# Design review: an antibody Fv against a DUF4258 protein

A glutamate, the penultimate residue of the target sequence, stood out in this site because both antibody chains reached it in the starting model. The target was a DUF4258 domain-containing protein from a Chloroflexota bacterium.

Target sequence: MVEGGELRYSRHANERMAAQGITREMVAAALSAPDVTVEGDTATEYNTPVGDRMMRVVVATRRDPRIVVTVYWLET

Starting Fv: VH: EVQLVESGGGLVQPGGSLRLSCAASGYTSDDNYMNWVRQAPGKGLEWVGMIMELVDNTRYNQKFKDRFTISVDKSKNTLYLQMNSLRAEDTAVYYCARDDLSDNGGVMQYWGQGTLVTVSS VL: DIQMTQSPSSLSASVGDRVTITCRASKTLYKVLAWYQQKPGKAPKLLIYSASKLQSGVPSRFSGSGSGTDFTLTISSLQPEDFATYYCQQDAFRQVTFGQGTKVEIK

Co-folded model of the target and the binder:
């Protein structure tokens, strides 16, 4: 359960999380045990079920500390 | 008002190449996925691939990964599909479609009217 | 990856009929499923998202239900303008996948 200290959040991600009721705890949990991981050129997508919904977290590739670029509910 | 307009379709010979364009306007955020979806005559919808404008991250239907390339020119708000080594089975209407993450994720709320690509000798 | 199978492939119905179309996924989608309508010569139009939520501007005669692997789209009273092909779609996994489509013909 990794929280904020090892994750950086873009301004965009913070705005999306506030607007959609997504907490940093939810994001950290999603990244620690994702259902699906899709690696791309510039980012990796992590899809994790939360209740009846699916959360997608987009993390910039090859960044240290890791940067959450955006987060959203699939179907919201 | 979001508007998507495809162009660049036409007749091309097998083995040829073609670049499709999708001019986009009417939105204020680059938090989106832009998609290419094709439809062969009389057939269903087939996803080609997508690009996330925010970070230029691409994903492809594995069927096309070796021949098709998706890119975006942010200064022109234009999505591209570069198609190489074209085959008769690539004959289809090609749509661009936007997944606007400010509303709903994982769905395509906005579609262009499509551009026809015909691959024939 | 994920297979999406629609049933029936086509159907004929009369104006006023209740029409039900099904979509079955090879893995659980939870509620992450959308429905599109496509009329001949036109682009697809989003009808339903999150399995059951109606997109803005879509008539209330359209409804969706289901979760997991089995989903339905219902048109409660078919209208002449509902002649179209309907597609289910998911983006919860590695690739975006559409069902093969269901063509609805008016008798």
């Amino acid at each position: 359960m990794v929280e904020g200290g090892e994750l950086r959040y873009s301004r965009h991600a913070n705005e999306r999380m506030a607007a959609q009721g997504i907490t940093r705890e939810m994001v950290a949990a999603a990244l620690s045990a994702p259902d699906v991981t899709v690696e791309g050129d510039t980012a990796t997508e992590y899809n994790t079920p939360v209740g009846d919904r699916m959360m997608r977290v987009v993390v910039a590739t090859r960044r240290d500390p890791r940067i959450v670029v955006t987060v959203y509910w699939l179907e919201t | 008002e979001v508007q998507l307009v495809e162009s660049g379709g036409g007749l091309v010979q097998p083995g040829g190449s073609l670049r499709l364009s999708c001019a986009a306007s009417g939105y204020t955020s680059d938090d989106n996925y832009m998609n290419w979806v094709r439809q062969a005559p009389g057939k269903g919808l087939e996803w080609v691939g997508m690009i996330m404008e925010l970070v230029d991250n691409t994903r492809y239907n594995q069927k096309f990964k070796d021949r098709f390339t998706i890119s975006v020119d942010k200064s022109k708000n234009t999505l591209y599909l570069q198609m190489n080594s074209l085959r008769a089975e690539d004959t289809a209407v090609y749509y661009c479609a936007r997944d606007d993450l400010s509303d709903n994720g994982g769905v395509m709320q906005y579609w262009g009217q499509g551009t026809l690509v015909t691959v024939s000798s | 990856d994920i297979q999406m199978t629609q049933s029936p492939s086509s159907l004929s119905a009369s104006v006023g009929d209740r029409v039900t179309i099904t979509c079955r996924a090879s893995k659980t989608l939870y509620k992450v499923l959308a429905w599109y309508q496509q009329k001949p010569g036109k682009a697809p139009k989003l009808l339903i998202y999150s399995a059951s939520k109606l997109q803005s501007g879509v008539p209330s005669r359209f409804s969706g239900s289901g979760s997991g692997t089995d989903f339905t789209l219902t048109i409660s009273s078919l209208q002449p303008e509902d002649f179209a092909t309907y597609y289910c779609q998911q983006d919860a996994f590695r690739q975006v996948t559409f069902g093969q489509g269901t063509k609805v013909e008016i008798k």

Every structure and every effect on binding described here was computed, not measured. Numbering runs sequentially along each chain, and residues without a heavy-chain or light-chain label belong to the target. Each round modified the template, meaning the best design up to that point.

## CDR-H3 and the target's tail

Round 1 introduced heavy-chain p.Asp103Tyr, replacing an aspartate that grazed target Thr76. Predicted association seemed to hold, and the template stayed unchanged. The tyrosine's backbone hydrogen-bonded to Arg16, and contacts appeared elsewhere with Trp73 and Thr76, apparently without net benefit.

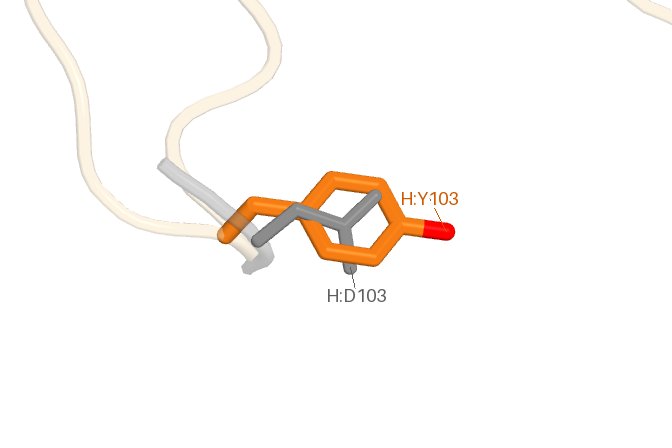
Heavy-chain p.Asp103Tyr, with the old side chain gray and the new one orange; target residues, blue in other close-ups, were too distant to draw. Each close-up shows one of several predicted models, with close polar atoms joined by dashes; the text counts only contacts that most of the models share.

Round 2 tried heavy-chain p.Asn104Asp, where the asparagine rested against target Glu75. This variant was predicted to bind worse. The aspartate added hydrogen bonds to Thr76, but a negative charge beside Glu75 may have cost more than they returned.

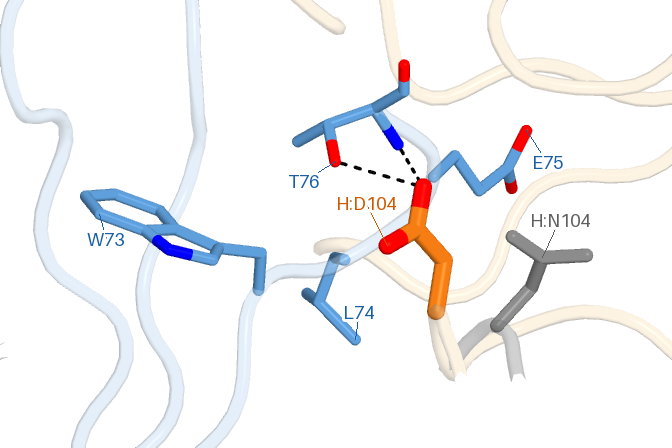
Heavy-chain p.Asn104Asp with target Trp73, Leu74, Glu75 and Thr76.

Round 3 paired heavy-chain p.Ser102Asn with light-chain p.Ser50Asn. The first serine skimmed Arg16, while the second hydrogen-bonded to the backbone and side chain of Glu75. The pair gave a weaker predicted binder than the template. Heavy-chain Asn102 hydrogen-bonded to Arg16, but light-chain Asn50 bonded to Glu75 only backbone to backbone. Losing the light-chain hydroxyl may have mattered, though neither mutation was tested alone.

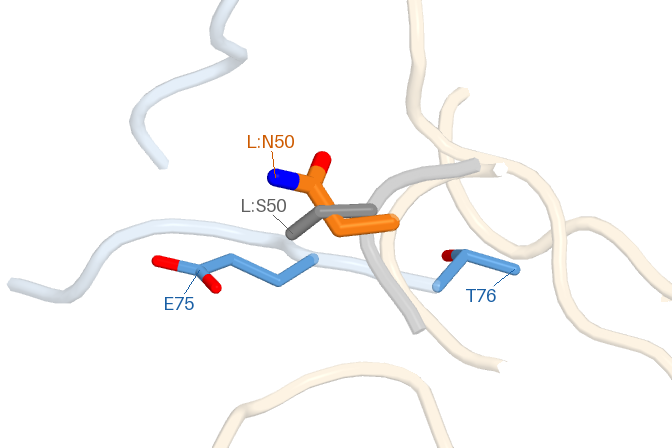
Light-chain p.Ser50Asn with target Glu75 and Thr76.

## The target's strands and neighboring helix

Round 4 made light-chain p.Asp91His, at an aspartate salt-bridged to target Arg56. Modelled association seemed to deteriorate. Histidine kept the backbone hydrogen bond to Arg56 but lost the salt bridge, suggesting that the negative charge was useful.

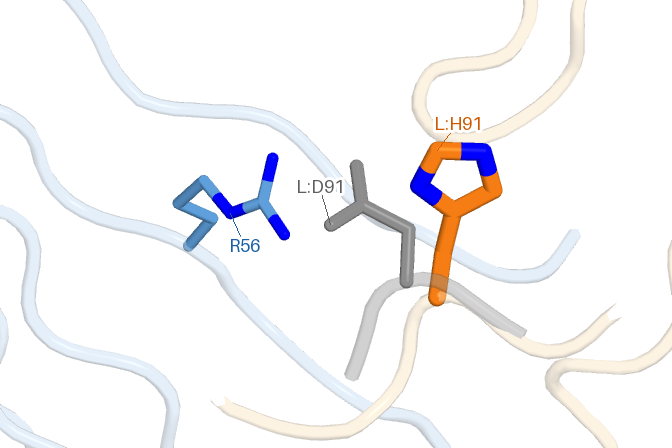
Light-chain p.Asp91His with target Arg56.

Round 5 combined heavy-chain p.Asp31Arg and p.Asn57Ile. The aspartate had hydrogen-bonded to His12 and paired with Arg16, and the asparagine had bonded to the backbone of Asp41, Thr42 and Ala43. The prediction was for poorer binding. No reliable pose emerged, so repulsion from Arg16 and loss of the amide's hydrogen bonds both remained possible causes.

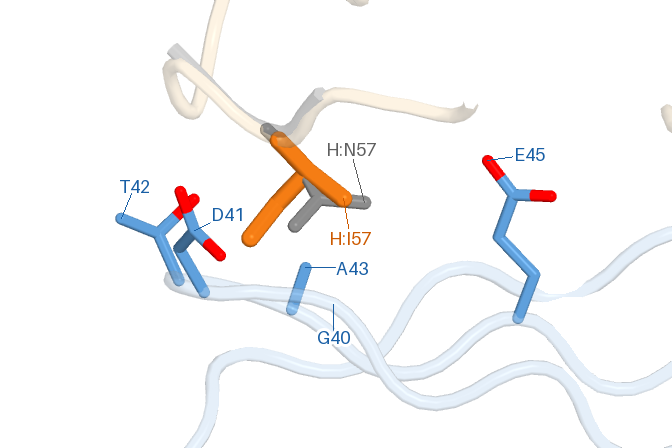
Heavy-chain p.Asn57Ile, laid onto the template's pose, with target Gly40 through Ala43 and Glu45.

Round 6 tested light-chain p.Ala92Glu, where the alanine's backbone hydrogen-bonded to target Asn47. Relative to the template, this was a far weaker binder in the prediction. Its placement was uncertain, but a long, charged side chain may have fitted poorly against the strand.

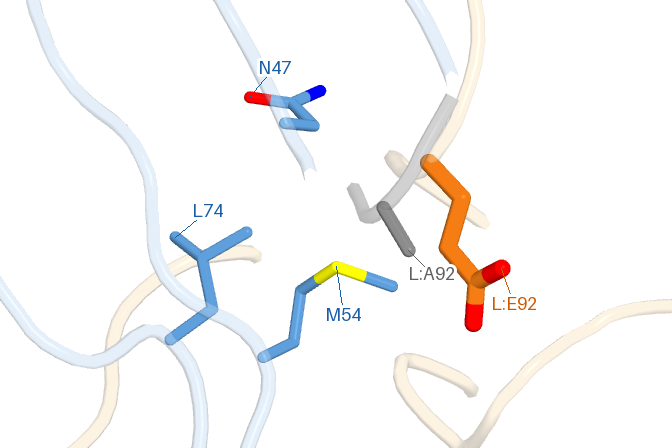
Light-chain p.Ala92Glu with target Asn47, Met54 and Leu74.

Round 7 introduced light-chain p.Val32Phe, at a valine nestled among target Met54, Leu74 and Glu75. Computed association seemed to deteriorate sharply. The complex could not be modelled with confidence; the ring was plausibly too large for the space valine had filled.

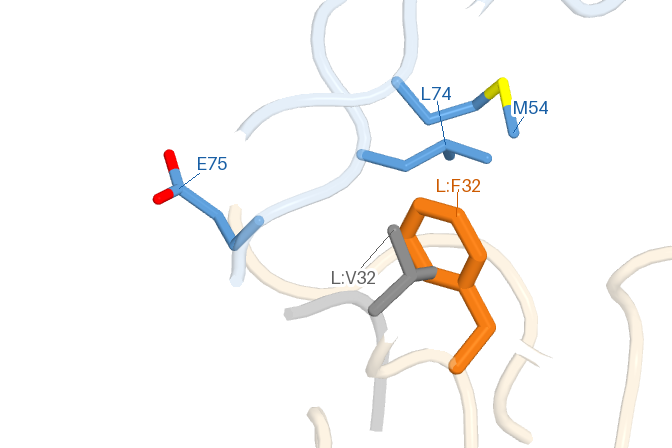
Light-chain p.Val32Phe with target Met54, Leu74 and Glu75.

Round 8 joined heavy-chain p.Leu54Ile and p.Gly106Leu. The leucine had lain against His12 and Val69, and the glycine had just reached Leu74. This variant was expected to bind worse, and it yielded no dependable pose. Either the altered branching or new bulk in CDR-H3 could have disturbed the fit.

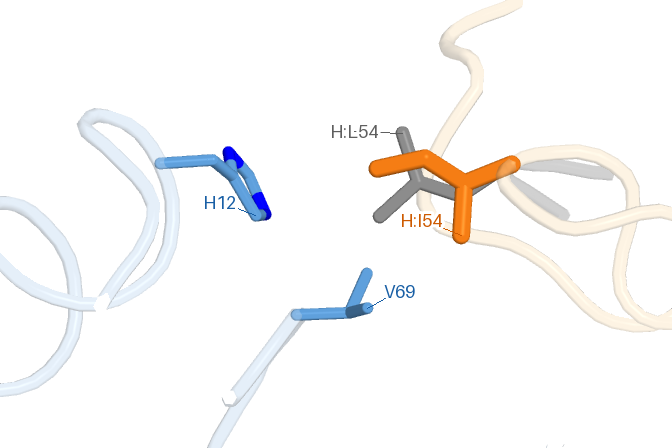
Heavy-chain p.Leu54Ile with target His12 and Val69.

Round 9 made light-chain p.Asp91Tyr and p.Ala92Val, at the partners of target Arg56 and Asn47 respectively. The result was a weaker predicted binder. The backbone bonds to those residues survived and the tyrosine engaged Leu74, but the salt bridge disappeared. This echoed round 4, although the valine could also have contributed.

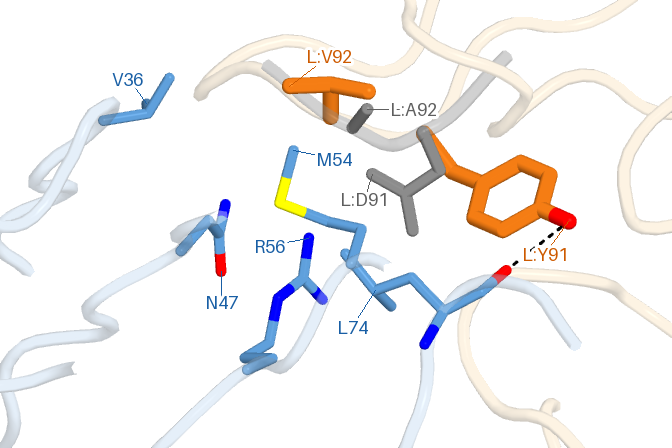
Light-chain p.Asp91Tyr and p.Ala92Val with target Val36, Asn47, Met54, Arg56 and Leu74.

Round 10 tried heavy-chain p.Leu54Trp, at the leucine touching His12 and Val69. With tryptophan, predicted association seemed to fall steeply. No trustworthy pose was available, leaving crowding by the large indole as a tentative explanation.

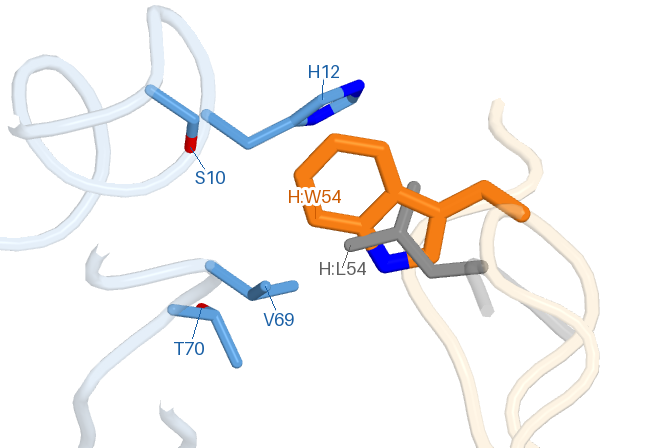
Heavy-chain p.Leu54Trp with target Ser10, His12, Val69 and Thr70.

Round 11 introduced light-chain p.Tyr30Glu, where the tyrosine covered target Pro49 and Met54. Binding was computed to be worse. Glutamate hardly reached either residue, and light-chain Lys31 lost its packing against Asp52. The nonpolar patch probably suited a ring better than a carboxylate.

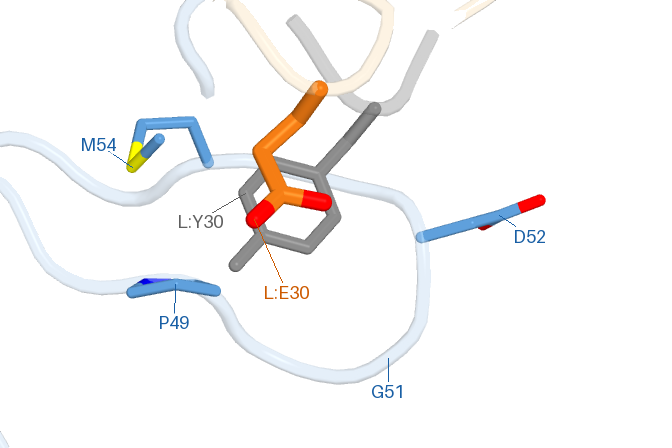
Light-chain p.Tyr30Glu with target Pro49, Gly51, Asp52 and Met54.

Round 12 tested heavy-chain p.Met52Tyr, at a methionine lying on target Val58 and Thr70. This was a stronger predicted binder, and it became the template. Tyrosine touched the same residues, while light-chain Arg94 gained a hydrogen bond to the Thr37 backbone. A rigid ring may have covered the strands better, though the local contacts did not explain the gain.

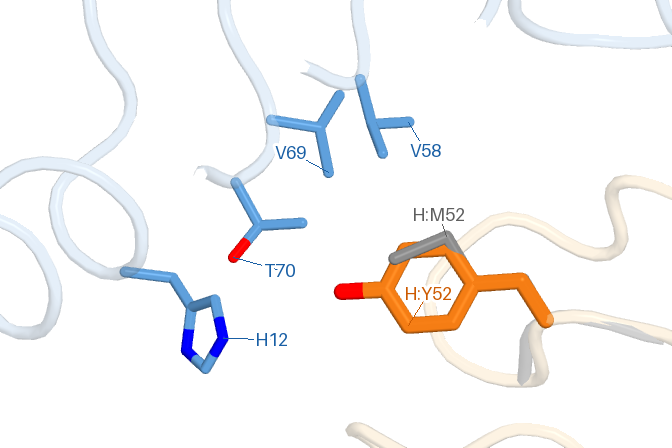
Heavy-chain p.Met52Tyr with target His12, Val58, Val69 and Thr70.

Round 13 combined heavy-chain p.Tyr33Leu and p.Leu101Pro. Both old residues had leaned on Tyr72; the tyrosine also hydrogen-bonded to it and to Glu45, and the leucine's backbone to Arg16. Modelled association seemed to improve, and both mutations were carried forward. Heavy-chain Leu33 only brushed Tyr72, whereas the proline stayed against it and made a backbone hydrogen bond to Gln20. The light chain gained backbone bonds with Thr76. Proline may have stiffened CDR-H3 favorably, but neither mutation could be credited separately.

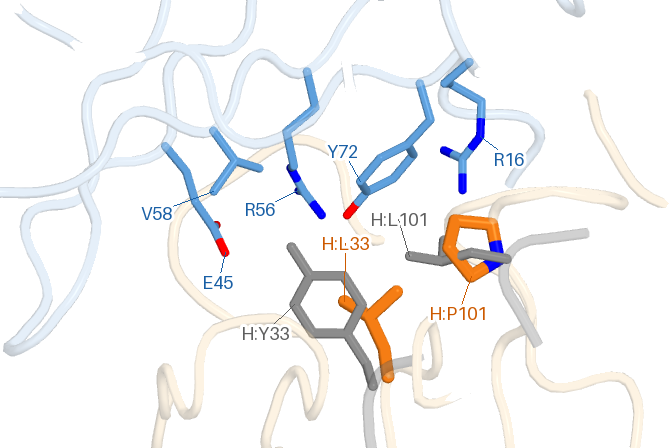
Heavy-chain p.Tyr33Leu and p.Leu101Pro with target Arg16, Glu45, Arg56, Val58 and Tyr72.

## The target's Gly40 turn and flanking strands

Round 14 paired heavy-chain p.Leu54Tyr and p.Asn57Val. In this template the leucine contacted His12 and Thr70, and the asparagine bonded to the backbone of Asp41 and Ala43. The variant was predicted to bind far worse, with no well-defined pose. Aromatic bulk, as suspected in round 10, or the missing amide could have been responsible.

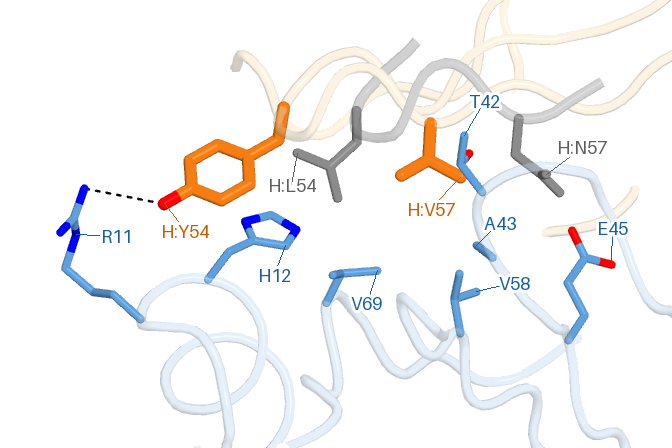
Heavy-chain p.Leu54Tyr and p.Asn57Val with target residues including His12, Thr42, Ala43 and Val69.

Round 15 made heavy-chain p.Met50Asn and p.Asn57His. The methionine had only skirted Glu45, while the asparagine held the turn's backbone. As modelled, this binder was about as effective as the template, which was retained. Heavy-chain Asn50 made no persistent target contact. The histidine sat against Val38 and hydrogen-bonded to Glu45 and the Ala43 backbone, perhaps compensating for the lost amide.

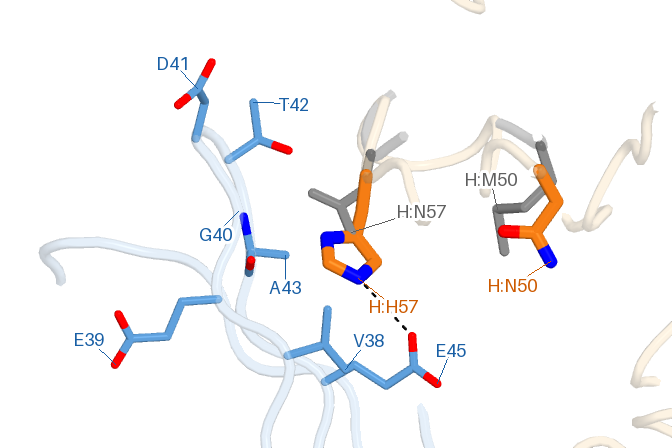
Heavy-chain p.Met50Asn and p.Asn57His with target Val38 through Ala43 and Glu45.

Round 16 introduced light-chain p.Phe93Gly, where the ring rested on target Val36. Predicted association seemed to improve, and the mutation entered the template. Glycine made only glancing contact with Val36, Val38, Asn47 and Arg56. Elsewhere, heavy-chain Val107 shifted from Thr76 to Glu75, which also gained contacts with light-chain Val32 and light-chain Leu33. Less bulk or a freer backbone may have let the surrounding loops settle better.

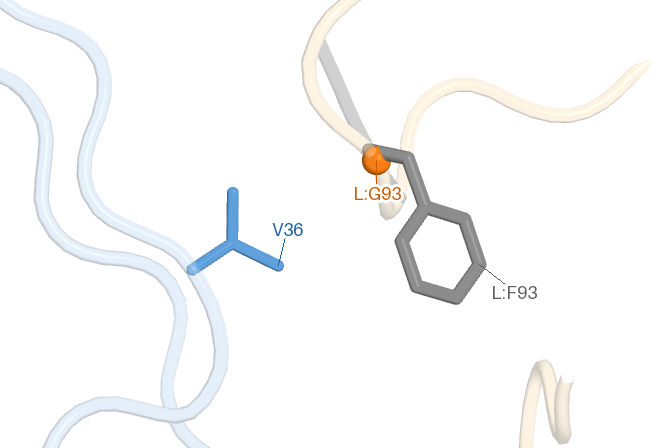
Light-chain p.Phe93Gly with target Val36.

Round 17 tried heavy-chain p.Asn57Ser, at an asparagine then hydrogen-bonded to Asp41, Thr42 and Ala43. Binding was predicted to be far worse. Serine scarcely reached the turn, suggesting that it was too short to sustain those bonds despite being polar.

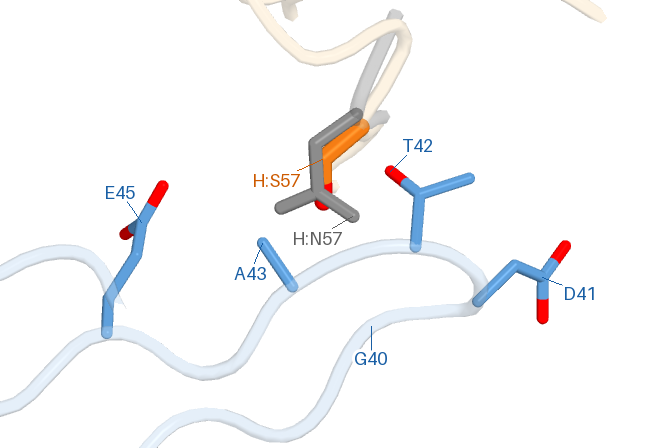
Heavy-chain p.Asn57Ser with target Gly40 through Ala43 and Glu45.

## The whole interface

The best design came from round 16 and carried heavy-chain p.Tyr33Leu, p.Met52Tyr and p.Leu101Pro with light-chain p.Phe93Gly. Its predicted binding was far better than that of the starting Fv, and its interface was modelled with confidence.

Final Fv: VH: EVQLVESGGGLVQPGGSLRLSCAASGYTSDDNLMNWVRQAPGKGLEWVGMIYELVDNTRYNQKFKDRFTISVDKSKNTLYLQMNSLRAEDTAVYYCARDDPSDNGGVMQYWGQGTLVTVSS VL: DIQMTQSPSSLSASVGDRVTITCRASKTLYKVLAWYQQKPGKAPKLLIYSASKLQSGVPSRFSGSGSGTDFTLTISSLQPEDFATYYCQQDAGRQVTFGQGTKVEIK

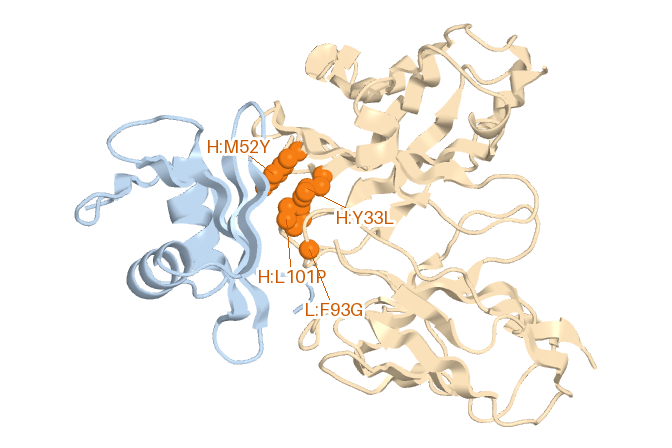
The final complex, with the target pale blue, the binder pale orange and side chains that differ from the start as orange spheres.

The predictions favored keeping well-placed polar partners: heavy-chain Asn57 along the target's turn, with histidine a possible alternative, and acidic light-chain Asp91 opposite Arg56. The final model also retained heavy-chain Asp31 against Arg16 and light-chain Ser50 against Glu75, though neither was varied alone.

For packing, they favored aromatic rings at heavy-chain Tyr52 and light-chain Tyr30, and modest aliphatic side chains at heavy-chain Leu54 and light-chain Val32. Small residues suited light-chain positions 92 and 93, while heavy-chain Leu33 and heavy-chain Pro101 were supported only as a pair.

They argued against aromatic bulk at heavy-chain 54 or light-chain 32, and against acids at heavy-chain 104, light-chain 30 or light-chain 92. At heavy-chain 57 they disfavored serine and, on the evidence of paired mutations only, nonpolar side chains that could not hydrogen-bond to the turn.